The target is an HTH hxlR-type domain-containing protein: MYENEFDATMQLIRGKWKIRLIYELDSNPHSRFNNLQRNLKTITHKILAEQIQQMIDDNLVERHDFHEQPLHVEYNLTKKGKSLVPVVDVICDWGLENIDHLKLRETLCN

The starting binder is an antibody Fv: VH: EVQLVESGGGLVQPKGSLKLSCAASGFTFSYSKMNWVRQAPGKGLEWVARIEVLLNNAVTYYADSVKDRFTISRDDSQSMLYLQMNNLKTEDTAMYYCVRGKFNYWGQGTSVTVSS VL: DIQMTQSPASLSASVGETVTITCRASGNIINGLAWFQQKQGKSPQLLVYNADSFKDGVPSRFSGSGSGTQYSLKINSLQPEDFGSYYCQHHLKPPFTFGGGTKLEIK

Structure prediction before any mutation:
Amino acid sequence: MYENEFDATMQLIRGKWKIRLIYELDSNPHSRFNNLQRNLKTITHKILAEQIQQMIDDNLVERHDFHEQPLHVEYNLTKKGKSLVPVVDVICDWGLENIDHLKLRETLCN
Amino acid sequence: EVQLVESGGGLVQPKGSLKLSCAASGFTFSYSKMNWVRQAPGKGLEWVARIEVLLNNAVTYYADSVKDRFTISRDDSQSMLYLQMNNLKTEDTAMYYCVRGKFNYWGQGTSVTVSS
Amino acid sequence: DIQMTQSPASLSASVGETVTITCRASGNIINGLAWFQQKQGKSPQLLVYNADSFKDGVPSRFSGSGSGTQYSLKINSLQPEDFGSYYCQHHLKPPFTFGGGTKLEIK
């Protein structure tokens, strides 16, 4: 049970990694786990696996196992996950416009 | 599979007009900002225009070289991107690419030649 | 507006060599930089975004680096399929300008 729509939405996307993963999977659909980990830089394997699983449980991310040798698994945003992309874009644009760029290590907006 | 298919290129005289189209499929078009990028024969890439999603008021941006002559627009119901090009000049001669907003997907291009 | 200066304009190298292409922005782009590969007669393809994030499937011999106004694309152990033109582009804010390009030819 959520208190309201803001509470519900924030519980889906809060934390250091969920918004970044939405943005990353929009940039790079059908990504493999190791490429996601590489592009997020500092995330550990364990944390990435946990974040992805939580997003799968929340119906934001889907996992596709192609049952191949060598192993071939890809991740993508679901329809629900994709619907958050415009929201994340607005957050990114607001940040870039309103936050002093000297306080940013990098921009992810594109 | 993401596909961007441009059309509407051709030969046009200086000061003429042309409208380019891009049919998009394989992604939710209405969630994506879109661009046009051009490449003159034997030259490098030049960004032309961008249009934001409707959630961000479909704000448009243009390169100075095309400002006030070109208009980017979108039809989300048909998943179409457009570029209206007016008062064309010989320097507008290029291959025109439809490009998904993060520059992660490019069409094959449509050729525009502006010549007397 | 931020201008991108790319060098060298042209580069010849042998298979197996390591090459580096550089891109200088006229102002700080805070790692908002992409690299594209374009093979002759084809559309450009995104390789790198955010200076050192990779499109899935890009070989590990490619690496991006840099910060502020100075950025590089490095190709280790050059392969025959790596020849073509390379472009940098900043993605900080419109206009999203490209560098002038580097034509990589195999000796």

The site spans the target's Y23–K41 region, a helical face from K79 to L96, and the C-terminal stretch from H101 to N110. Numbering is sequential along each chain. Binder residues are marked heavy or light, and unmarked residues are the target's. All structures and mutation effects here are computed rather than measured. The reference is the best design so far.

## Round 1

Q: Heavy T28 grazes K82, light N50 touches L108, and light L92 rests against L96 and T107. Is heavy T28Y + light N50I + light L92Q neutral for binding?

A: No, it is predicted to be detrimental. The tyrosine reaches K79 and the isoleucine E106, but the glutamine loses T107. A polar group may suit L96 poorly, though no mutation is isolated.

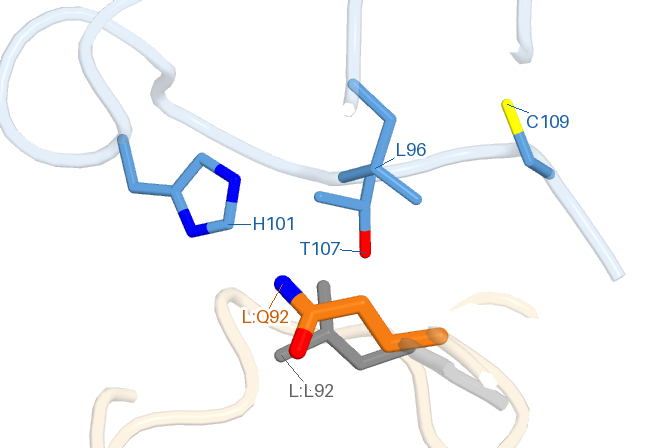
Light L92Q near L96 and T107, with the old side chain gray, the new one orange and target residues blue. Only one of the repeated predictions is pictured each time, with dashes for its possible hydrogen bonds; the text goes by what most predictions agree on, which may be fewer bonds.

## Round 2

Q: Heavy V53 skims P86, and heavy F103 has no steady contact. How does heavy V53W + heavy F103S alter the interaction?

A: The modelled interaction is essentially unaltered, so the reference stays. Tryptophan covers P86 and V90, but heavy L55 loses P86, perhaps an even trade. The serine makes no lasting contact.

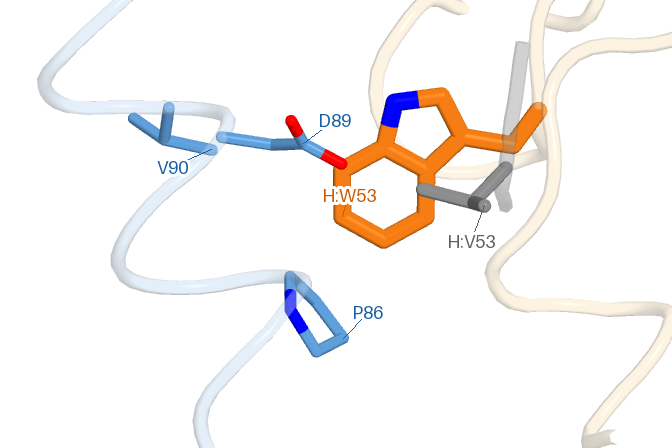
Heavy V53W beside P86 and V90.

## Round 3

Q: Heavy K102 in CDR-H3 meets Y23, D26, S27 and N110. Light I30 lies against H101, L104, E106 and T107, and light F54 against R38. What does heavy K102R + light I30L + light F54Y do to recognition?

A: Predicted recognition improves, making this the reference. Arginine keeps the D26 salt bridge and adds one to D89, while both light positions keep their contacts. Its broad guanidinium group plausibly helps by spanning the two acids.

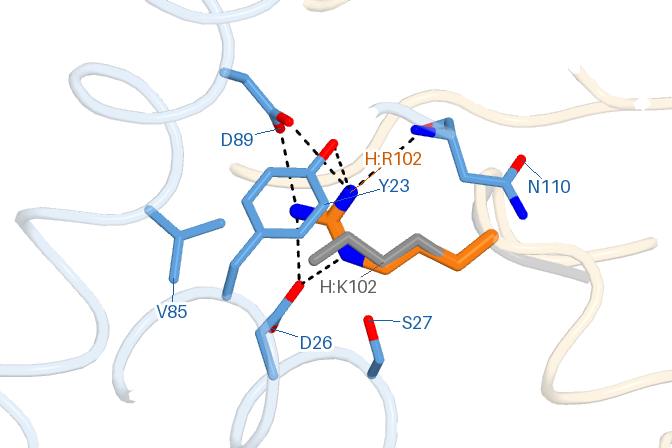
Heavy K102R among Y23, D26, D89 and N110.

## Round 4

Q: Heavy K33 touches D89 and pairs with D93, heavy R102 bridges D26 and D89, and light D52 pairs with K41. Is heavy K33R + heavy R102K + light D52N an improvement?

A: No, predicted binding is on par, and the reference stays. Heavy K102 lacks the D89 salt bridge, but heavy R33 supplies one, which may compensate. Light N52 holds K41 through hydrogen bonds.

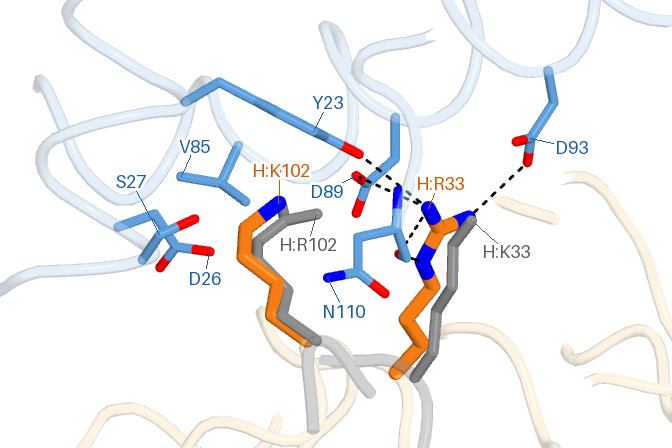
Heavy R102K and heavy K33R near D26, D89 and D93.

## Round 5

Q: Heavy R102 spans D26 and D89, framework residue light Y49 hydrogen-bonds to E24 and N39, and light S53 touches N39. Is heavy R102A + light Y49S + light S53N neutral?

A: No, it is predicted to be highly detrimental. Alanine loses both salt bridges and serine has no steady contact, although light N53 bonds to E24. Shortening two well-connected side chains probably explains the drop.

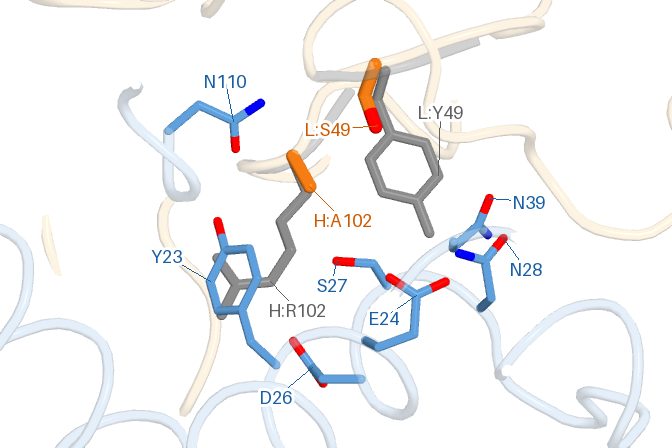
Heavy R102A and light Y49S near E24, D26 and N39.

## Round 6

Q: Heavy R50 grazes N110, light G32 grazes T107, and light D56 sits against S31 and N35. How does heavy R50Y + light G32S + light D56E alter the interaction?

A: The computed interaction hardly changes, and nothing is kept. Tyrosine bonds to N110 and glutamate to N35, while serine only brushes T107. Contacts lost at L108 and C109 may offset the gains.

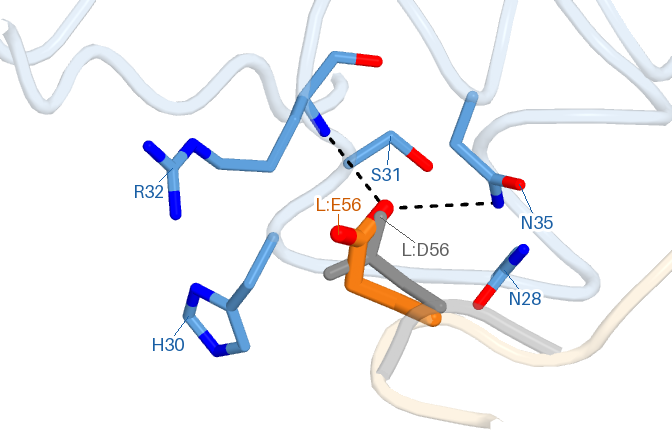
Light D56E beside S31, R32 and N35.

## Round 7

Q: Heavy N56 skims D93, heavy F103 skims N110, and light Y49 engages E24, S27 and N39. How does heavy N56K + heavy F103Y + light Y49V affect recognition?

A: Predicted recognition suffers. Heavy K56 gains a D93 salt bridge as heavy K33 loses its own, and heavy Y103 stays peripheral. Light V49 makes no steady contact, again suggesting that tyrosine's reach matters there.

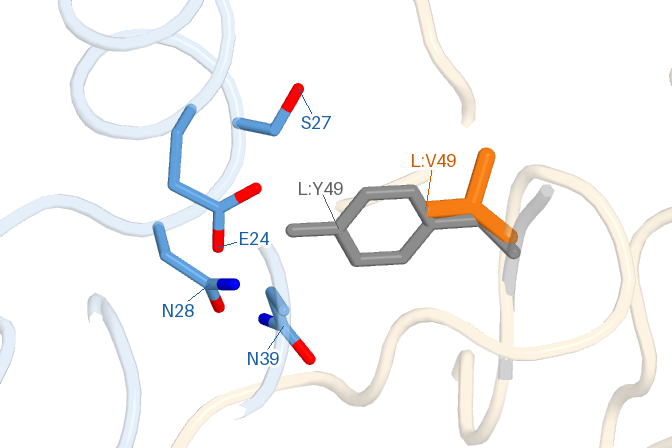
Light Y49V with E24, S27 and N39.

## Round 8

Q: Heavy N104 bonds to the S27 backbone, and light L30 nestles against H101, L104, E106 and T107. Does heavy N104P + light L30Y improve on the reference?

A: No, it is a large predicted step backward. Proline loses the hydrogen bond, tyrosine loses L104, and heavy R102 slips from S27. Proline may distort CDR-H3, and the aromatic ring may fit poorly.

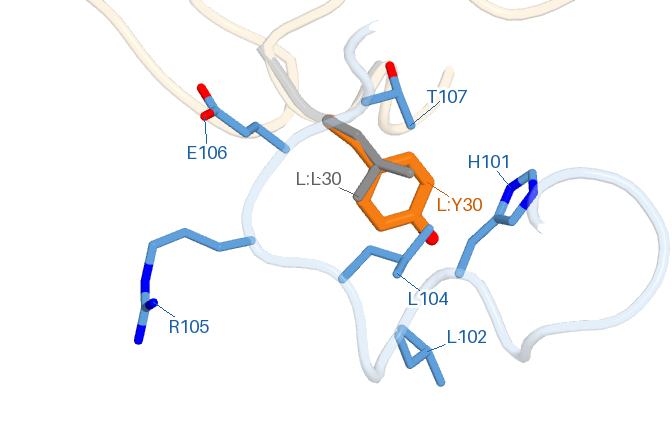
Light L30Y near H101, L104 and T107.

## Round 9

Q: Heavy Y31 lies across K82, S83 and P86, and light L30 contacts H101, L104, E106 and T107. Is heavy Y31V + light L30P neutral?

A: No, it is detrimental to predicted binding. Valine loses S83, and proline loses H101 and L104 despite keeping the T107 backbone pairing. Both smaller residues probably cover too little surface.

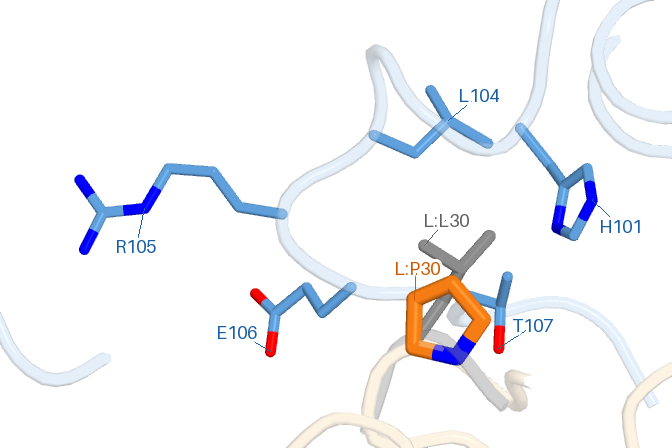
Light L30P near H101, L104 and T107.

## Round 10

Q: Heavy R100 pairs with D26, light L30 touches H101 and L104, and light Y54 leans on R38. How does heavy R100D + light L30K + light Y54D alter the interaction?

A: The modelled interaction is greatly diminished. The aspartates lose the D26 salt bridge and the R38 contact, while lysine swaps packing against H101 and L104 for bonds to their backbones. Reversing the charge near D26 is one likely cost.

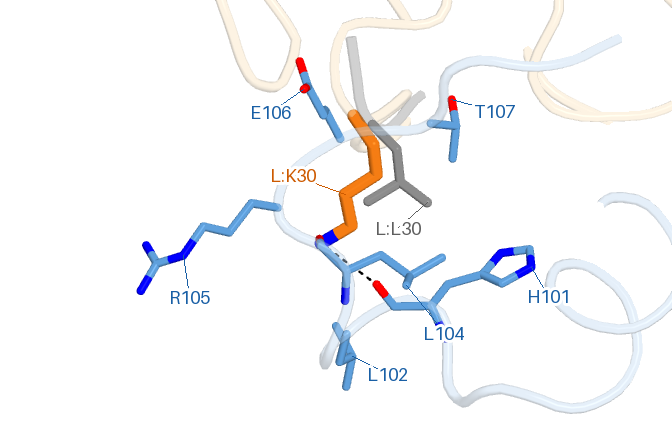
Light L30K among H101, L104, R105 and E106.

## Round 11

Q: Light K55 brushes N28 and N35, while light H91 bonds to the C109 backbone and touches N110. What does light K55M + light H91K mean for recognition?

A: Recognition is predicted to improve, and this becomes the reference. Methionine settles against N28, and lysine hydrogen-bonds to N110, as do heavy R50 and the light L92 backbone. A positive charge may suit the target's C-terminus, though either mutation could be responsible.

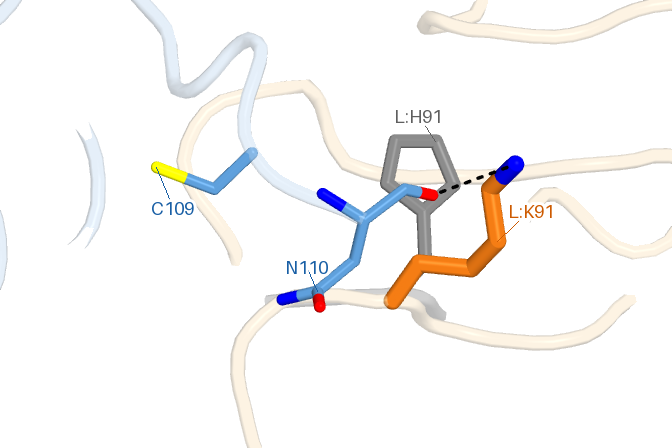
Light H91K beside C109 and N110.

## Round 12

Q: Heavy K33 meets D89, D93 and N110, and light S53 touches N39. Is heavy K33R + light S53N an improvement?

A: No, predicted binding is level, and neither is kept. Arginine adds a D89 salt bridge, and asparagine bonds to E24, K41 and the N39 backbone. These contacts do not explain the flat result.

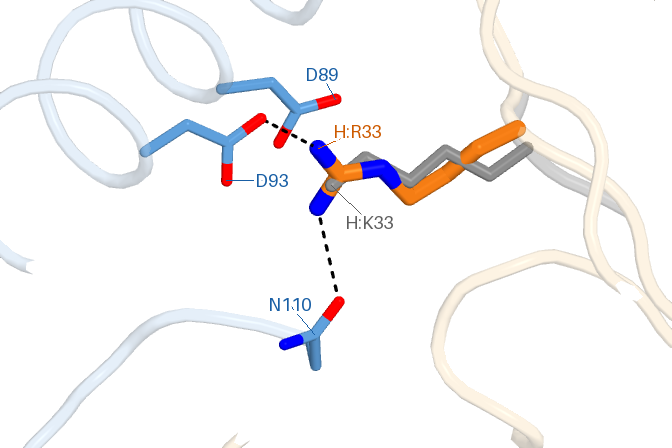
Heavy K33R with D89, D93 and N110.

## Round 13

Q: Heavy Y31 covers K82, S83 and P86, heavy K33 pairs with D93, and light D52 with K41. Is heavy Y31F + heavy K33R + light D52N neutral?

A: Yes, it is predicted to be neutral, so the reference stands. Phenylalanine keeps the same contacts, suggesting the hydroxyl is dispensable. A salt bridge gained at D89 may balance the one lost at K41.

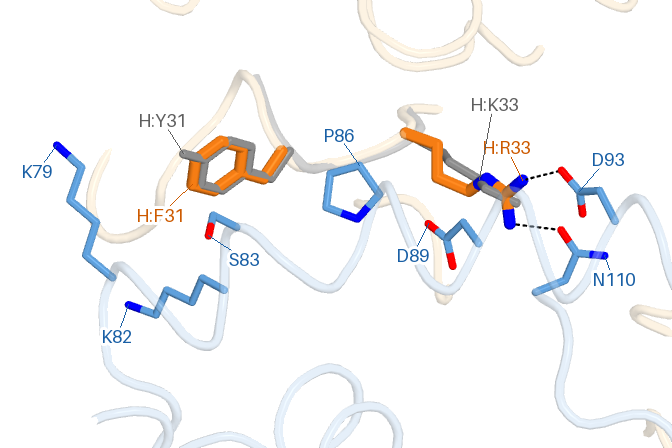
Heavy Y31F and heavy K33R along K82, P86, D89 and D93.

## Round 14

Q: Heavy T28 grazes K82, heavy G101 has no steady contact, and light S53 touches N39. How does heavy T28E + heavy G101N + light S53N alter the interaction?

A: The predicted interaction is enhanced, giving a new reference. Heavy E28 rests against the oppositely charged K82, and heavy N101 brushes D26 while its neighbouring arginines gain bonds to the D26 and L108 backbones. Light N53 repeats its contacts from the neutral round 12, so the heavy mutations may matter more.

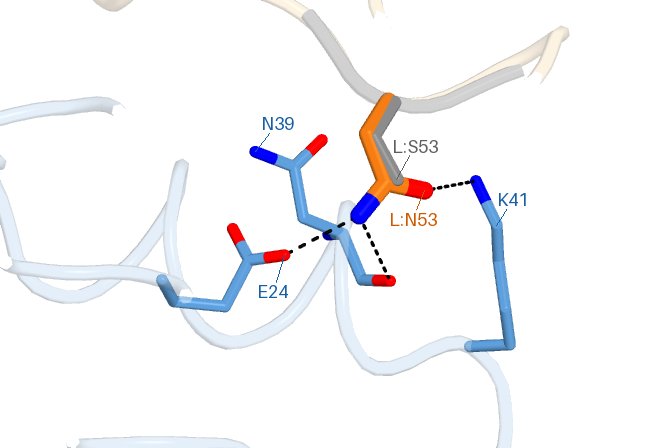
Light S53N among E24, N39 and K41.

## Round 15

Q: Heavy R50 bonds to N110, light Y49 bonds to E24, N28 and N39, and light D56 contacts S31, R32 and N35. How does heavy R50K + light Y49R + light D56S affect recognition?

A: Modelled recognition suffers. Lysine keeps N110, while arginine pairs with E24 but loses N28 and N39. Serine bonds to N28 and N35 but leaves S31 and R32. The new salt bridge apparently cannot make up for these losses.

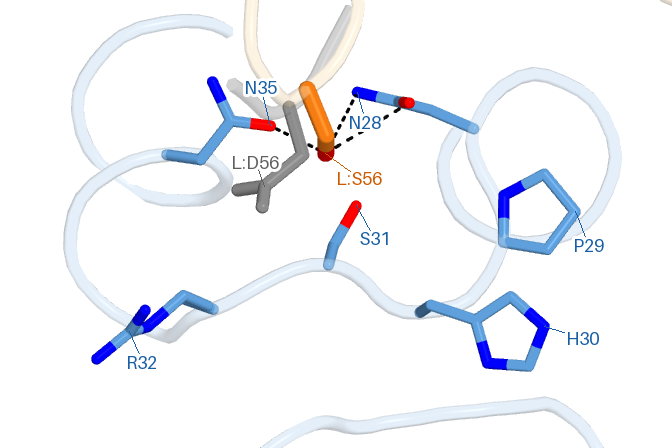
Light D56S near N28, S31, R32 and N35.

## What this target wants

The best design comes from round 14 and is predicted to bind far better than the start: VH: EVQLVESGGGLVQPKGSLKLSCAASGFEFSYSKMNWVRQAPGKGLEWVARIEVLLNNAVTYYADSVKDRFTISRDDSQSMLYLQMNNLKTEDTAMYYCVRNRFNYWGQGTSVTVSS VL: DIQMTQSPASLSASVGETVTITCRASGNILNGLAWFQQKQGKSPQLLVYNADNYMDGVPSRFSGSGSGTQYSLKINSLQPEDFGSYYCQHKLKPPFTFGGGTKLEIK

It carries heavy T28E + G101N + K102R and light I30L + S53N + F54Y + K55M + H91K.

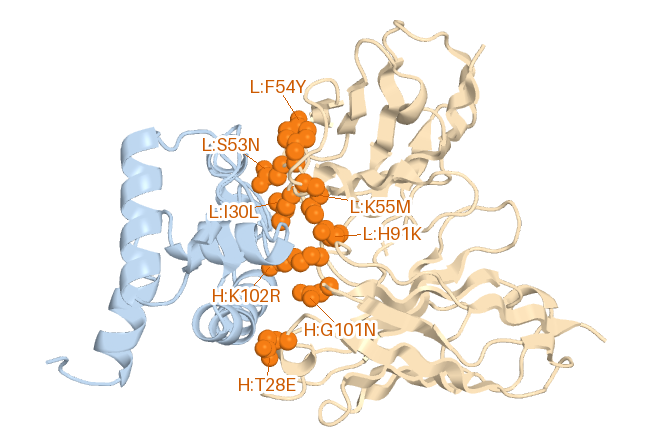
The final complex, with the target pale blue, the binder pale orange and side chains changed from the start as orange spheres.

Because mutations come in groups, each position's preference is an inference. The predictions favor positive side chains at heavy 33, 100 and 102, facing D26, D89 and D93. They also favor an aromatic ring at heavy 31, tyrosine at light 49, and a branched aliphatic residue at light 30 against L104. Lysine at light 91, methionine at light 55, glutamate at heavy 28 and asparagine at heavy 101 accompany gains.

The predictions disfavor designs that strip positive charge from CDR-H3, put proline at heavy 104, replace light Y49, or give light 30 an aromatic, charged or proline residue. Extra polar contacts alone do not reliably improve predicted binding.